The target is an XdhC family protein from Pseudomonadota.

Target sequence: MSNEPNILDPLKIAETWCNDGRKVALATVIETWGSAPRPIGSHLVIDEEGNFQGSVSGGCVEGAVIAEAMDIIESGTPKILEFGVADETAWRVGLSCGGRIRVYVERVDG

Starting minibinder sequence: SLEAREKLVTLAKSGEFMARDLLEKGGKMSEETRKERMRLFFILLRIIANNIKDEELREELLEEAKKIKYDDKEQYEIVFSIVERAINQ

Co-folded model of the target and the binder:
Amino acid sequence: MSNEPNILDPLKIAETWCNDGRKVALATVIETWGSAPRPIGSHLVIDEEGNFQGSVSGGCVEGAVIAEAMDIIESGTPKILEFGVADETAWRVGLSCGGRIRVYVERVDG
Amino acid sequence: SLEAREKLVTLAKSGEFMARDLLEKGGKMSEETRKERMRLFFILLRIIANNIKDEELREELLEEAKKIKYDDKEQYEIVFSIVERAINQ
């Protein structure tokens, strides 16, 4: 069976972007409830221009996390974000946002 | 490039979820919470705009984004139709 695309390892991407001189935030799913789209430990890596790799919700809240990351990159103060995506599903876009998740977002120092 | 287009698609999908949340729950939010959510939404729209190569579409998006109010379904549709056009270039 084909491999997961291991070349898209968010932690390695975070290291690479830091080594390239980018300001980087790392978002990590730390709690899930219900039918959350991504498991605990899933990452989203974000740079200062809004470039990103990985996923915390399969497209549901990535934009919100990226927008929050802009502040966190500048402040250096981590945040815990909570999204109740499953309670309001029936979204026609993707149909995939289930459950509730808690995401820890922090600036990464290279 | 393919990576750039896929990024725009992901940002657009997430932006549509944010807009839907504001439409459905914004009236029940405190004014403080609603303003913060709108601020974050505008940050995302600016990031989306920066990912649109067509200068006319980028400027159209930014102009229409200024008109958004949290409960204006039609204005959200206008904004995301511009994004969809950019995705399909």

Every structure and binding outcome described here is computed rather than measured.

The first variant puts alanine in place of Glu16, a residue on the binder's first helix with no lasting contact with the target. The predicted grip loosens greatly. Alanine makes no lasting contact either, so the interface does not explain the drop. The starting design remains the template, the best design so far.

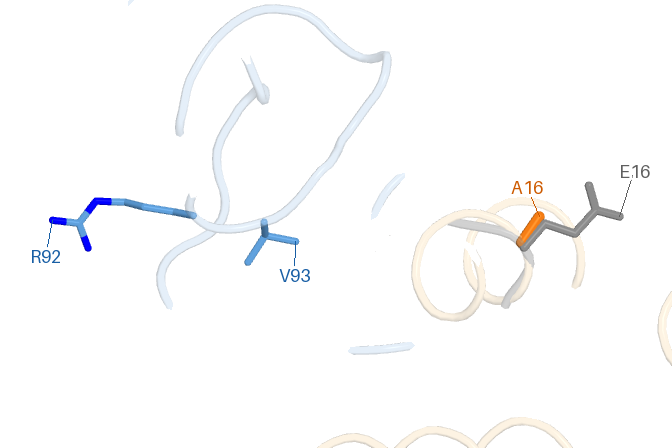
Alanine (orange) in place of binder Glu16 (gray), with target Arg92 and Val93 (blue). Each close-up shows one of several predicted models, with close polar atoms joined by dashes; the text goes by what most predictions agree on, which may be fewer bonds.

Next comes arginine in place of the binder's Asn51, on the second helix and also without a steady partner. The prediction is a gain in binding, and this becomes the template. Arg51 hydrogen-bonds to the target's own Asn51, probably because the longer side chain spans a gap that asparagine cannot. Binder Arg37 also settles against target Trp91.

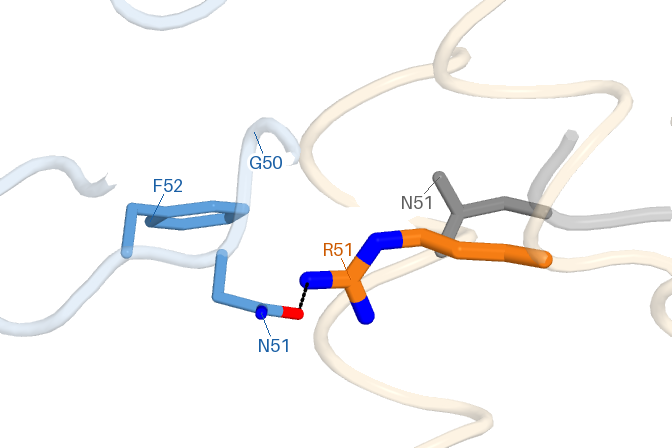
Arginine in place of binder Asn51, with target Gly50, Asn51 and Phe52.

Threonine in place of Lys13, which grazes target Gly59, is paired with tyrosine in place of Ile47, which rests on target Gly50 and Met70. This variant is predicted to bind more weakly than the template. Tyr47 adds contacts with target Glu49 and Ile66, but the binder shifts and its Arg51 hydrogen bond is lost. The ring may be too bulky here, though Thr13 could contribute.

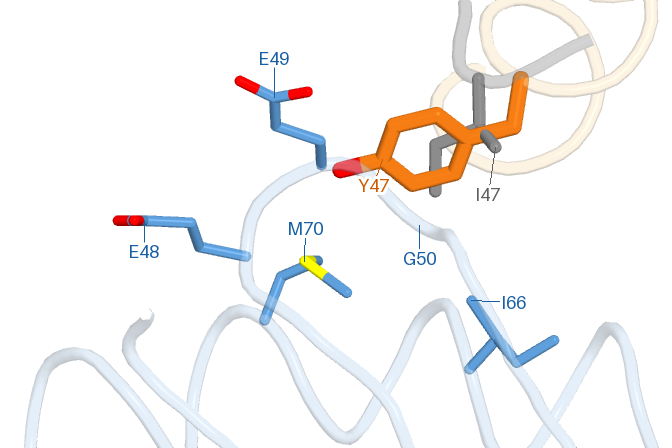
Tyrosine in place of binder Ile47, with target Glu49, Gly50, Ile66 and Met70.

Asparagine in place of Ile47 changes that same contact with target Gly50 and Met70 on its own. Should it be adopted, the target is expected to be held far more weakly. Asn47 hydrogen-bonds to the Gly50 backbone but leaves Met70, and binder Arg51 again loses its bond. A polar contact seems a poor exchange for hydrophobic packing against methionine.

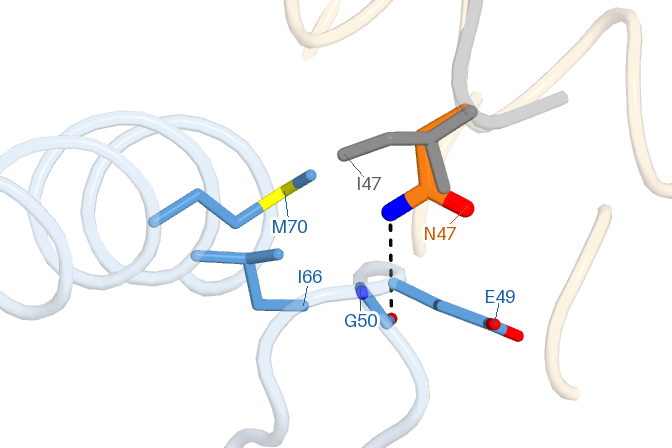
Asparagine in place of binder Ile47, with target Glu49, Gly50, Ile66 and Met70.

The first helix now takes lysine in place of Glu3, asparagine in place of Ser14 and leucine in place of Phe17. In the template, Glu3 hydrogen-bonds to target Gln53, Ser14 to the target backbone at Cys60, Glu62 and Gly63, and Phe17 lies against Cys60. The modelled grip becomes far looser, and the binder cannot be placed reliably. Disturbing the serine's close-fitting bonds is a plausible cause, but the mutations cannot be separated.

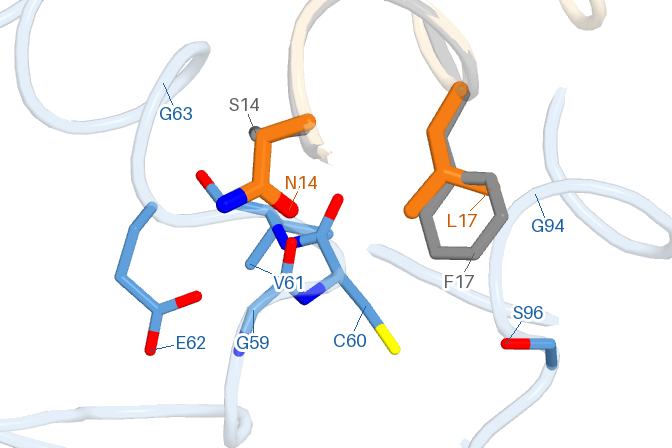
Asparagine and leucine in place of binder Ser14 and Phe17, laid onto the earlier pose, with target Gly59 through Gly63.

Another variant has lysine in place of the non-contacting Glu16 and tyrosine in place of Phe17, the ring on target Cys60. The computed result is a gain, and both mutations enter the template. Tyr17 keeps Cys60 and also reaches target Val93, while Lys16 finds no steady partner. The added packing may help, as may a more positive charge near an acidic target.

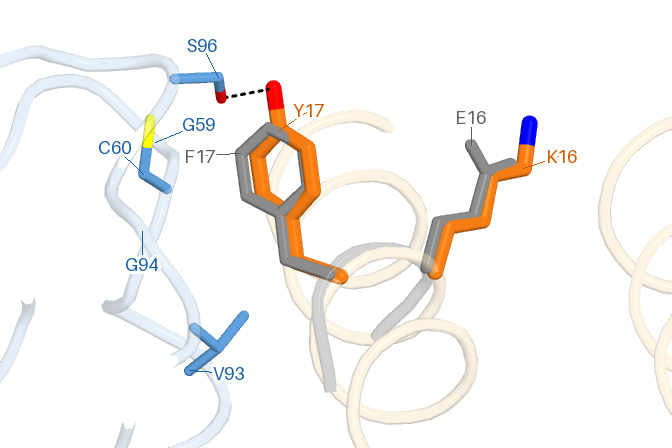
Tyrosine and lysine in place of binder Phe17 and Glu16, with target Gly59, Cys60 and Val93.

Glutamine in place of Asp21, phenylalanine in place of Leu44 and alanine in place of Arg51 alter residues that touch target Arg92, Gly63 and Asn51, respectively. This is a far weaker binder in the prediction, with no trustworthy pose. Alanine cannot supply the arginine's hydrogen bond, and a phenyl ring may not fit where leucine lies close against glycine.

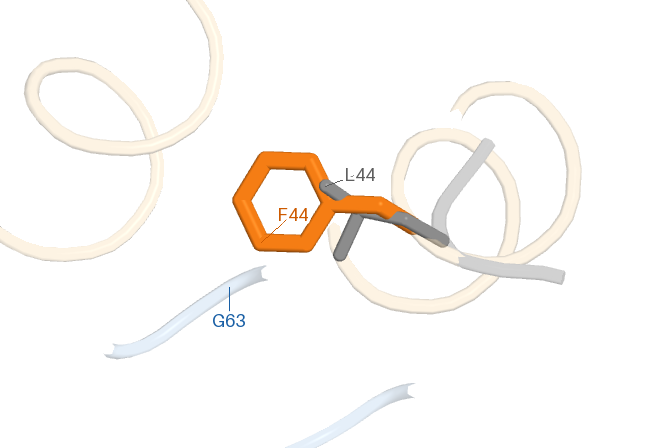
Phenylalanine in place of binder Leu44, with target Gly63.

Next are glycine in place of Glu3, valine in place of Leu11 and lysine in place of Leu40. Glu3 bonds to target Gln53, Leu11 leans on target Phe52, and Leu40 covers target Ala67, Glu68 and Trp91. With these mutations, the target is predicted to be held far more weakly. Val11 keeps Phe52 and Lys40 forms salt bridges to target Glu68 and Asp71, but the hydrogen bonds from binder positions 3 and 51 disappear. Glycine and valine are poorer helix formers than the residues they replace, which may outweigh the new bridges.

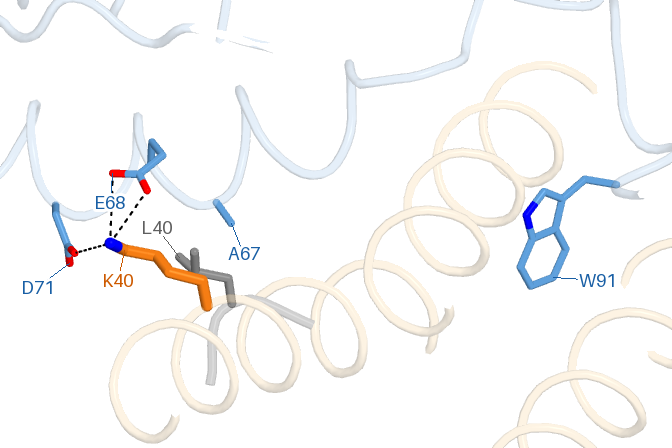
Lysine in place of binder Leu40, with target Ala67, Glu68, Asp71 and Trp91.

The binder then receives methionine in place of Tyr17, isoleucine in place of Leu40 and threonine in place of Ile47. The old residues cover the target at Cys60 and Val93, around Ala67, and at Gly50 and Met70, respectively. Its predicted grip slackens. Ile40 keeps the leucine's contacts, but Met17 leaves Cys60 and Thr47 only brushes its neighbours. Thinner packing at those two sites is a likely reason, along with lost hydrogen bonds to target Gln53.

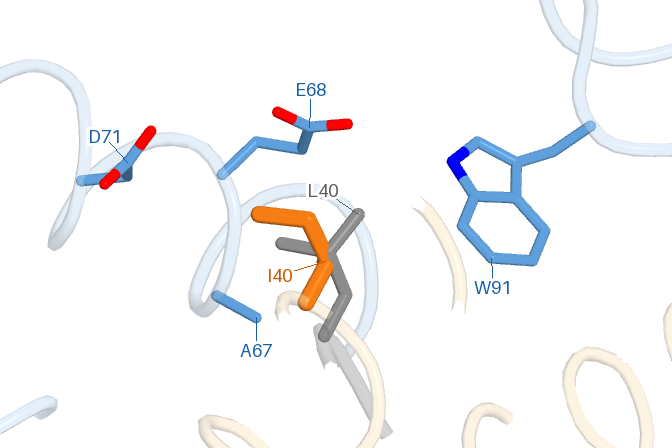
Isoleucine in place of binder Leu40, with target Ala67, Glu68, Asp71 and Trp91.

Serine in place of Glu3 comes with tyrosines in place of Lys7 and Met18. Glu3 and Lys7 both bond to target Gln53, Lys7 also holds target Phe52, and Met18 sits on target Ala64 and Trp91. The binding prediction is a large loss, and no dependable pose emerges. Lost hydrogen bonds or crowding by the rings could each be responsible.

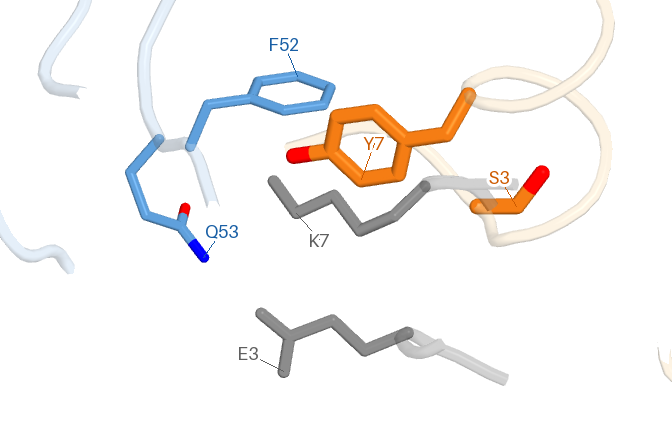
Tyrosine and serine in place of binder Lys7 and Glu3, with target Phe52 and Gln53.

Lysine in place of Leu40, over target Ala67, Glu68 and Trp91, returns with asparagine in place of Lys13 and tyrosine in place of Lys28. Lys13 rests on target Gly59, and Lys28 skims target Glu88. This variant is modelled as a stronger binder, and all three mutations join the template. Lys40 gives up Trp91 but still lies along Ala67 and Glu68, and it bridges to target Glu68 and Asp71 despite target Lys79 nearby. Asn13 hardly reaches the target and Tyr28 has no steady contact, so charge pairing is the likeliest benefit, though it is not isolated. The earlier loss with Lys40 therefore probably reflects its companions, Gly3 and Val11.

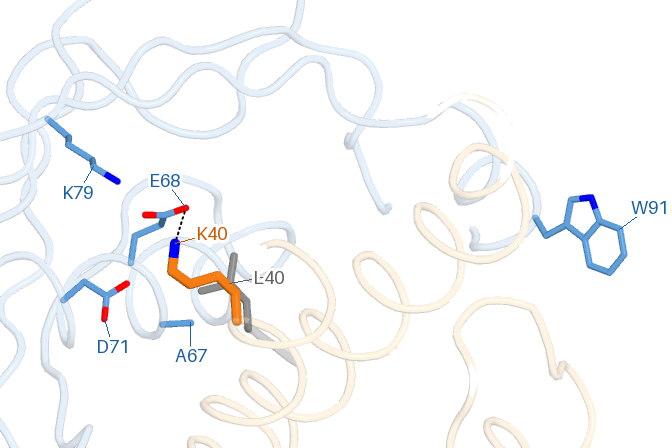
Lysine in place of binder Leu40, with target Ala67, Glu68, Asp71 and Lys79.

The next variant carries arginine in place of Tyr17, glutamate in place of Ile43 and tryptophan in place of Arg51. Tyr17 touches target Cys60, Ile43 lies on target Ala67 and Met70, and Arg51 bonds to target Gly50 and Asn51. Should these be adopted, the expected hold is far weaker. Much of the packing survives, and Arg17 gains a bond to the backbone of target Gly84, but Trp51 lacks the bond to Asn51. Glu43 also puts an acid on a hydrophobic patch near target Asp71, which is probably costly.

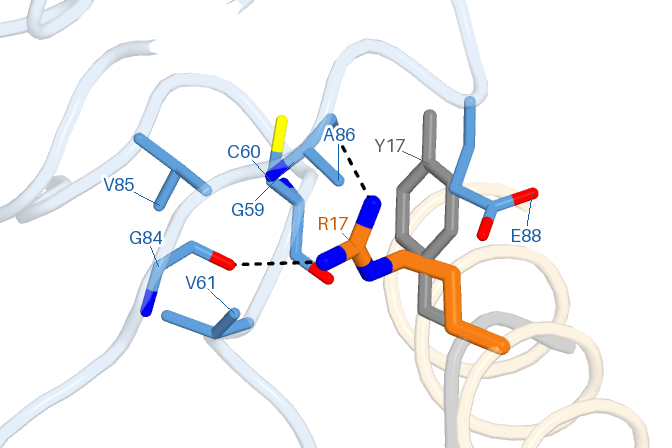
Arginine in place of binder Tyr17, with target Cys60, Gly84 and Glu88.

Glutamate in place of Lys7, phenylalanine in place of Ser14 and tyrosine in place of Lys40 change the partners of target Gln53, the target backbone around Glu62, and the target acids Glu68 and Asp71. The computed grip loosens sharply, leaving no credible placement. Phenylalanine has no hydroxyl and tyrosine no positive charge, so several polar anchors presumably go at once.

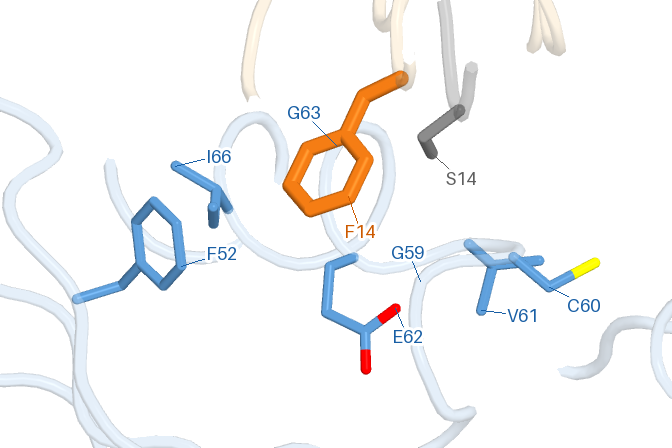
Phenylalanine in place of binder Ser14, with target Phe52, Cys60, Glu62 and Gly63.

Histidine in place of Glu3 is combined with aspartate in place of Glu24 and tryptophan in place of Arg51. Glu24 has no regular partner, whereas Glu3 bonds to target Gln53 and Arg51 to target Gly50 and Asn51. The predicted effect on binding is a loss. His3 makes no steady contact, and Trp51 lies against Asn51 without hydrogen bonding. The missing bonds probably account for it.

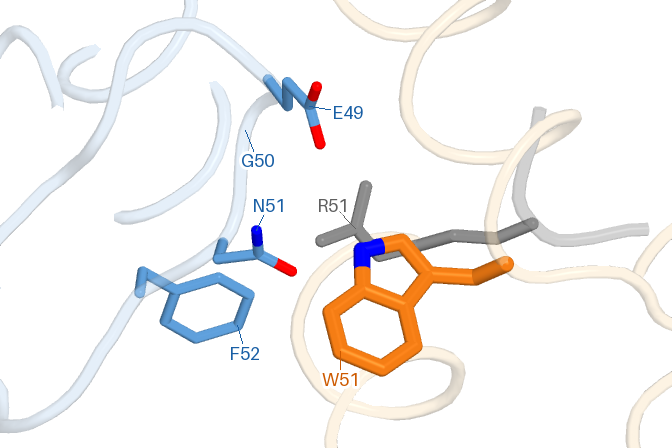
Tryptophan in place of binder Arg51, with target Glu49 through Phe52.

Lysines in place of Glu3 and Ile43 accompany tyrosine in place of Met18. Glu3 engages target Gln53, Ile43 target Ala67 and Met70, and Met18 target Ala64. The variant is predicted to be a much weaker binder than the template. Tyr18 keeps Ala64 and Lys43 bridges to target Asp71, but Lys3 loses Gln53, neither Lys43 nor binder Lys40 covers Ala67, and the bonds of binder Ser14 rearrange. An extra salt bridge apparently cannot repay that disruption.

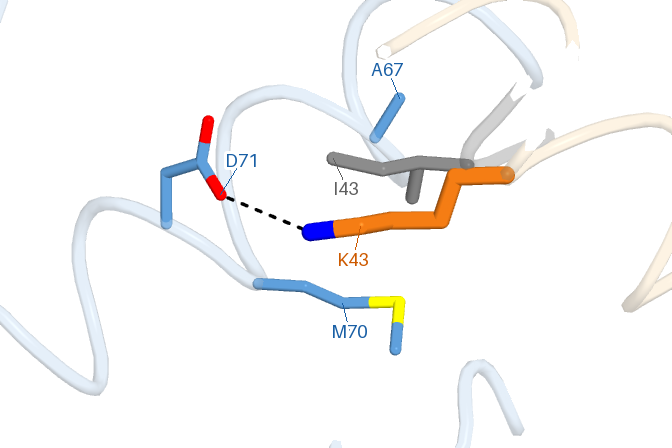
Lysine in place of binder Ile43, with target Ala67, Met70 and Asp71.

Tyrosine in place of Glu3 and leucine in place of Ser14 exchange the side chains that bond to target Gln53 and the backbone around target Glu62. With both present, the target is expected to be held far more weakly, and the pose is uncertain. Like asparagine and phenylalanine, leucine may be too large for the serine's niche, although none of them is tested alone.

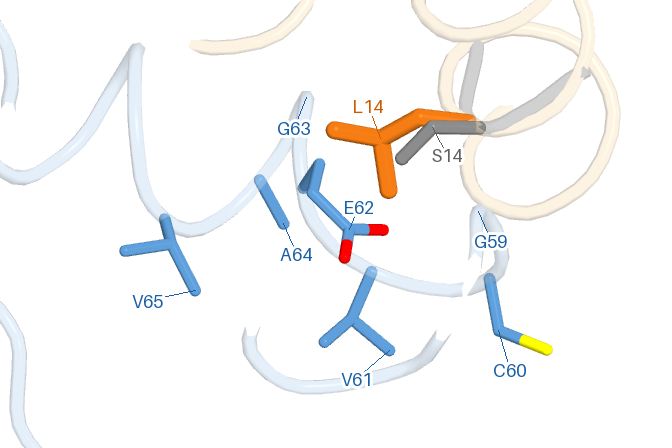
Leucine in place of binder Ser14, laid onto the earlier pose, with target Gly59 through Val65.

Aspartate in place of Glu24, which has no steady contact, now appears by itself. The predicted grip stays about as it was, and the template is kept. Asp24 is likewise unengaged, and new contacts elsewhere with target Trp91, Arg92 and Val93 bring no clear benefit. This suggests that the earlier loss involving Asp24 comes from His3, Trp51 or both.

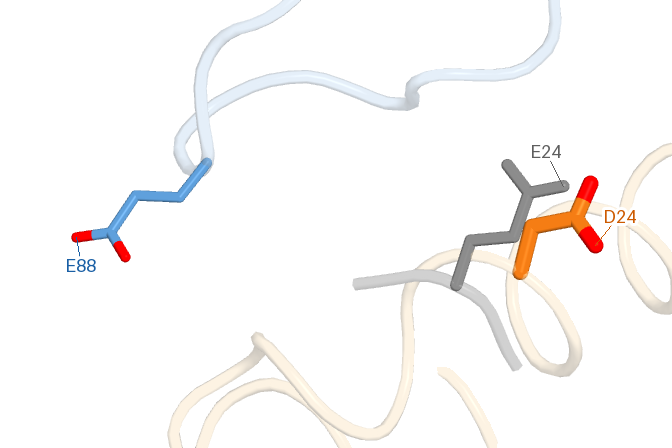
Aspartate in place of binder Glu24, with target Glu88.

Glutamate in place of Lys40, the partner of target Glu68 and Asp71, is paired with tyrosine in place of Leu44, which sits on target Gly63. The computed outcome is a large loss, without a convincing pose. Glu40 would probably repel the two acids, and tyrosine, like phenylalanine before it, may be too big against the glycine.

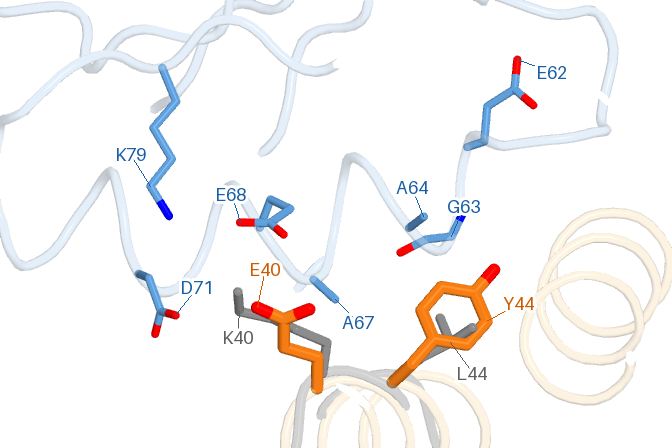
Glutamate and tyrosine in place of binder Lys40 and Leu44, laid onto the earlier pose, with target Gly63, Glu68 and Asp71.

The best design overall is the template carrying Asn13, Lys16, Tyr17, Tyr28, Lys40 and Arg51. It is predicted to bind far better than the starting design, with a confidently modelled interface.

Final sequence: SLEAREKLVTLANSGKYMARDLLEKGGYMSEETRKERMRKFFILLRIIANRIKDEELREELLEEAKKIKYDDKEQYEIVFSIVERAINQ

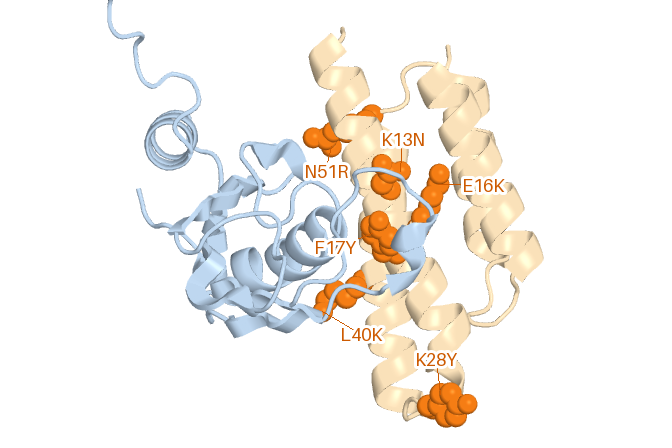
The final complex, with the target pale blue, the binder pale orange and the side chains that differ from the start as orange spheres.

Against this target, the predictions favor two helices that combine close hydrophobic packing with a few well-placed polar groups. On the binder's first helix, they favor a small hydrogen-bonding serine at position 14, against the backbone of target Cys60, Glu62 and Gly63. Glu3 and Lys7 serve target Gln53, Thr10 and Leu11 cover target Phe52, an aromatic ring at 17 lies on target Cys60, and Met18 meets target Ala64.

On the second helix, they favor aliphatic side chains at 43, 44 and 47, over target Ala67, Met70, Gly63 and Gly50. Around these belong positive charges at 39 and 40, facing the acidic patch of target Glu68 and Asp71, and a long hydrogen-bond donor at 51, reaching target Gly50 and Asn51.

They disfavor larger residues at binder position 14, aromatic rings at 18, 44, 47 or 51, polar or charged residues at 43 and 47, an acid at 40, and replacement of Glu3. Alanine at 16 is also disfavored, for no visible reason. Among the interface preferences, only arginine over asparagine at 51 and isoleucine over asparagine at 47 rest on single mutations; the others are inferred from combined mutations or from the modelled contacts.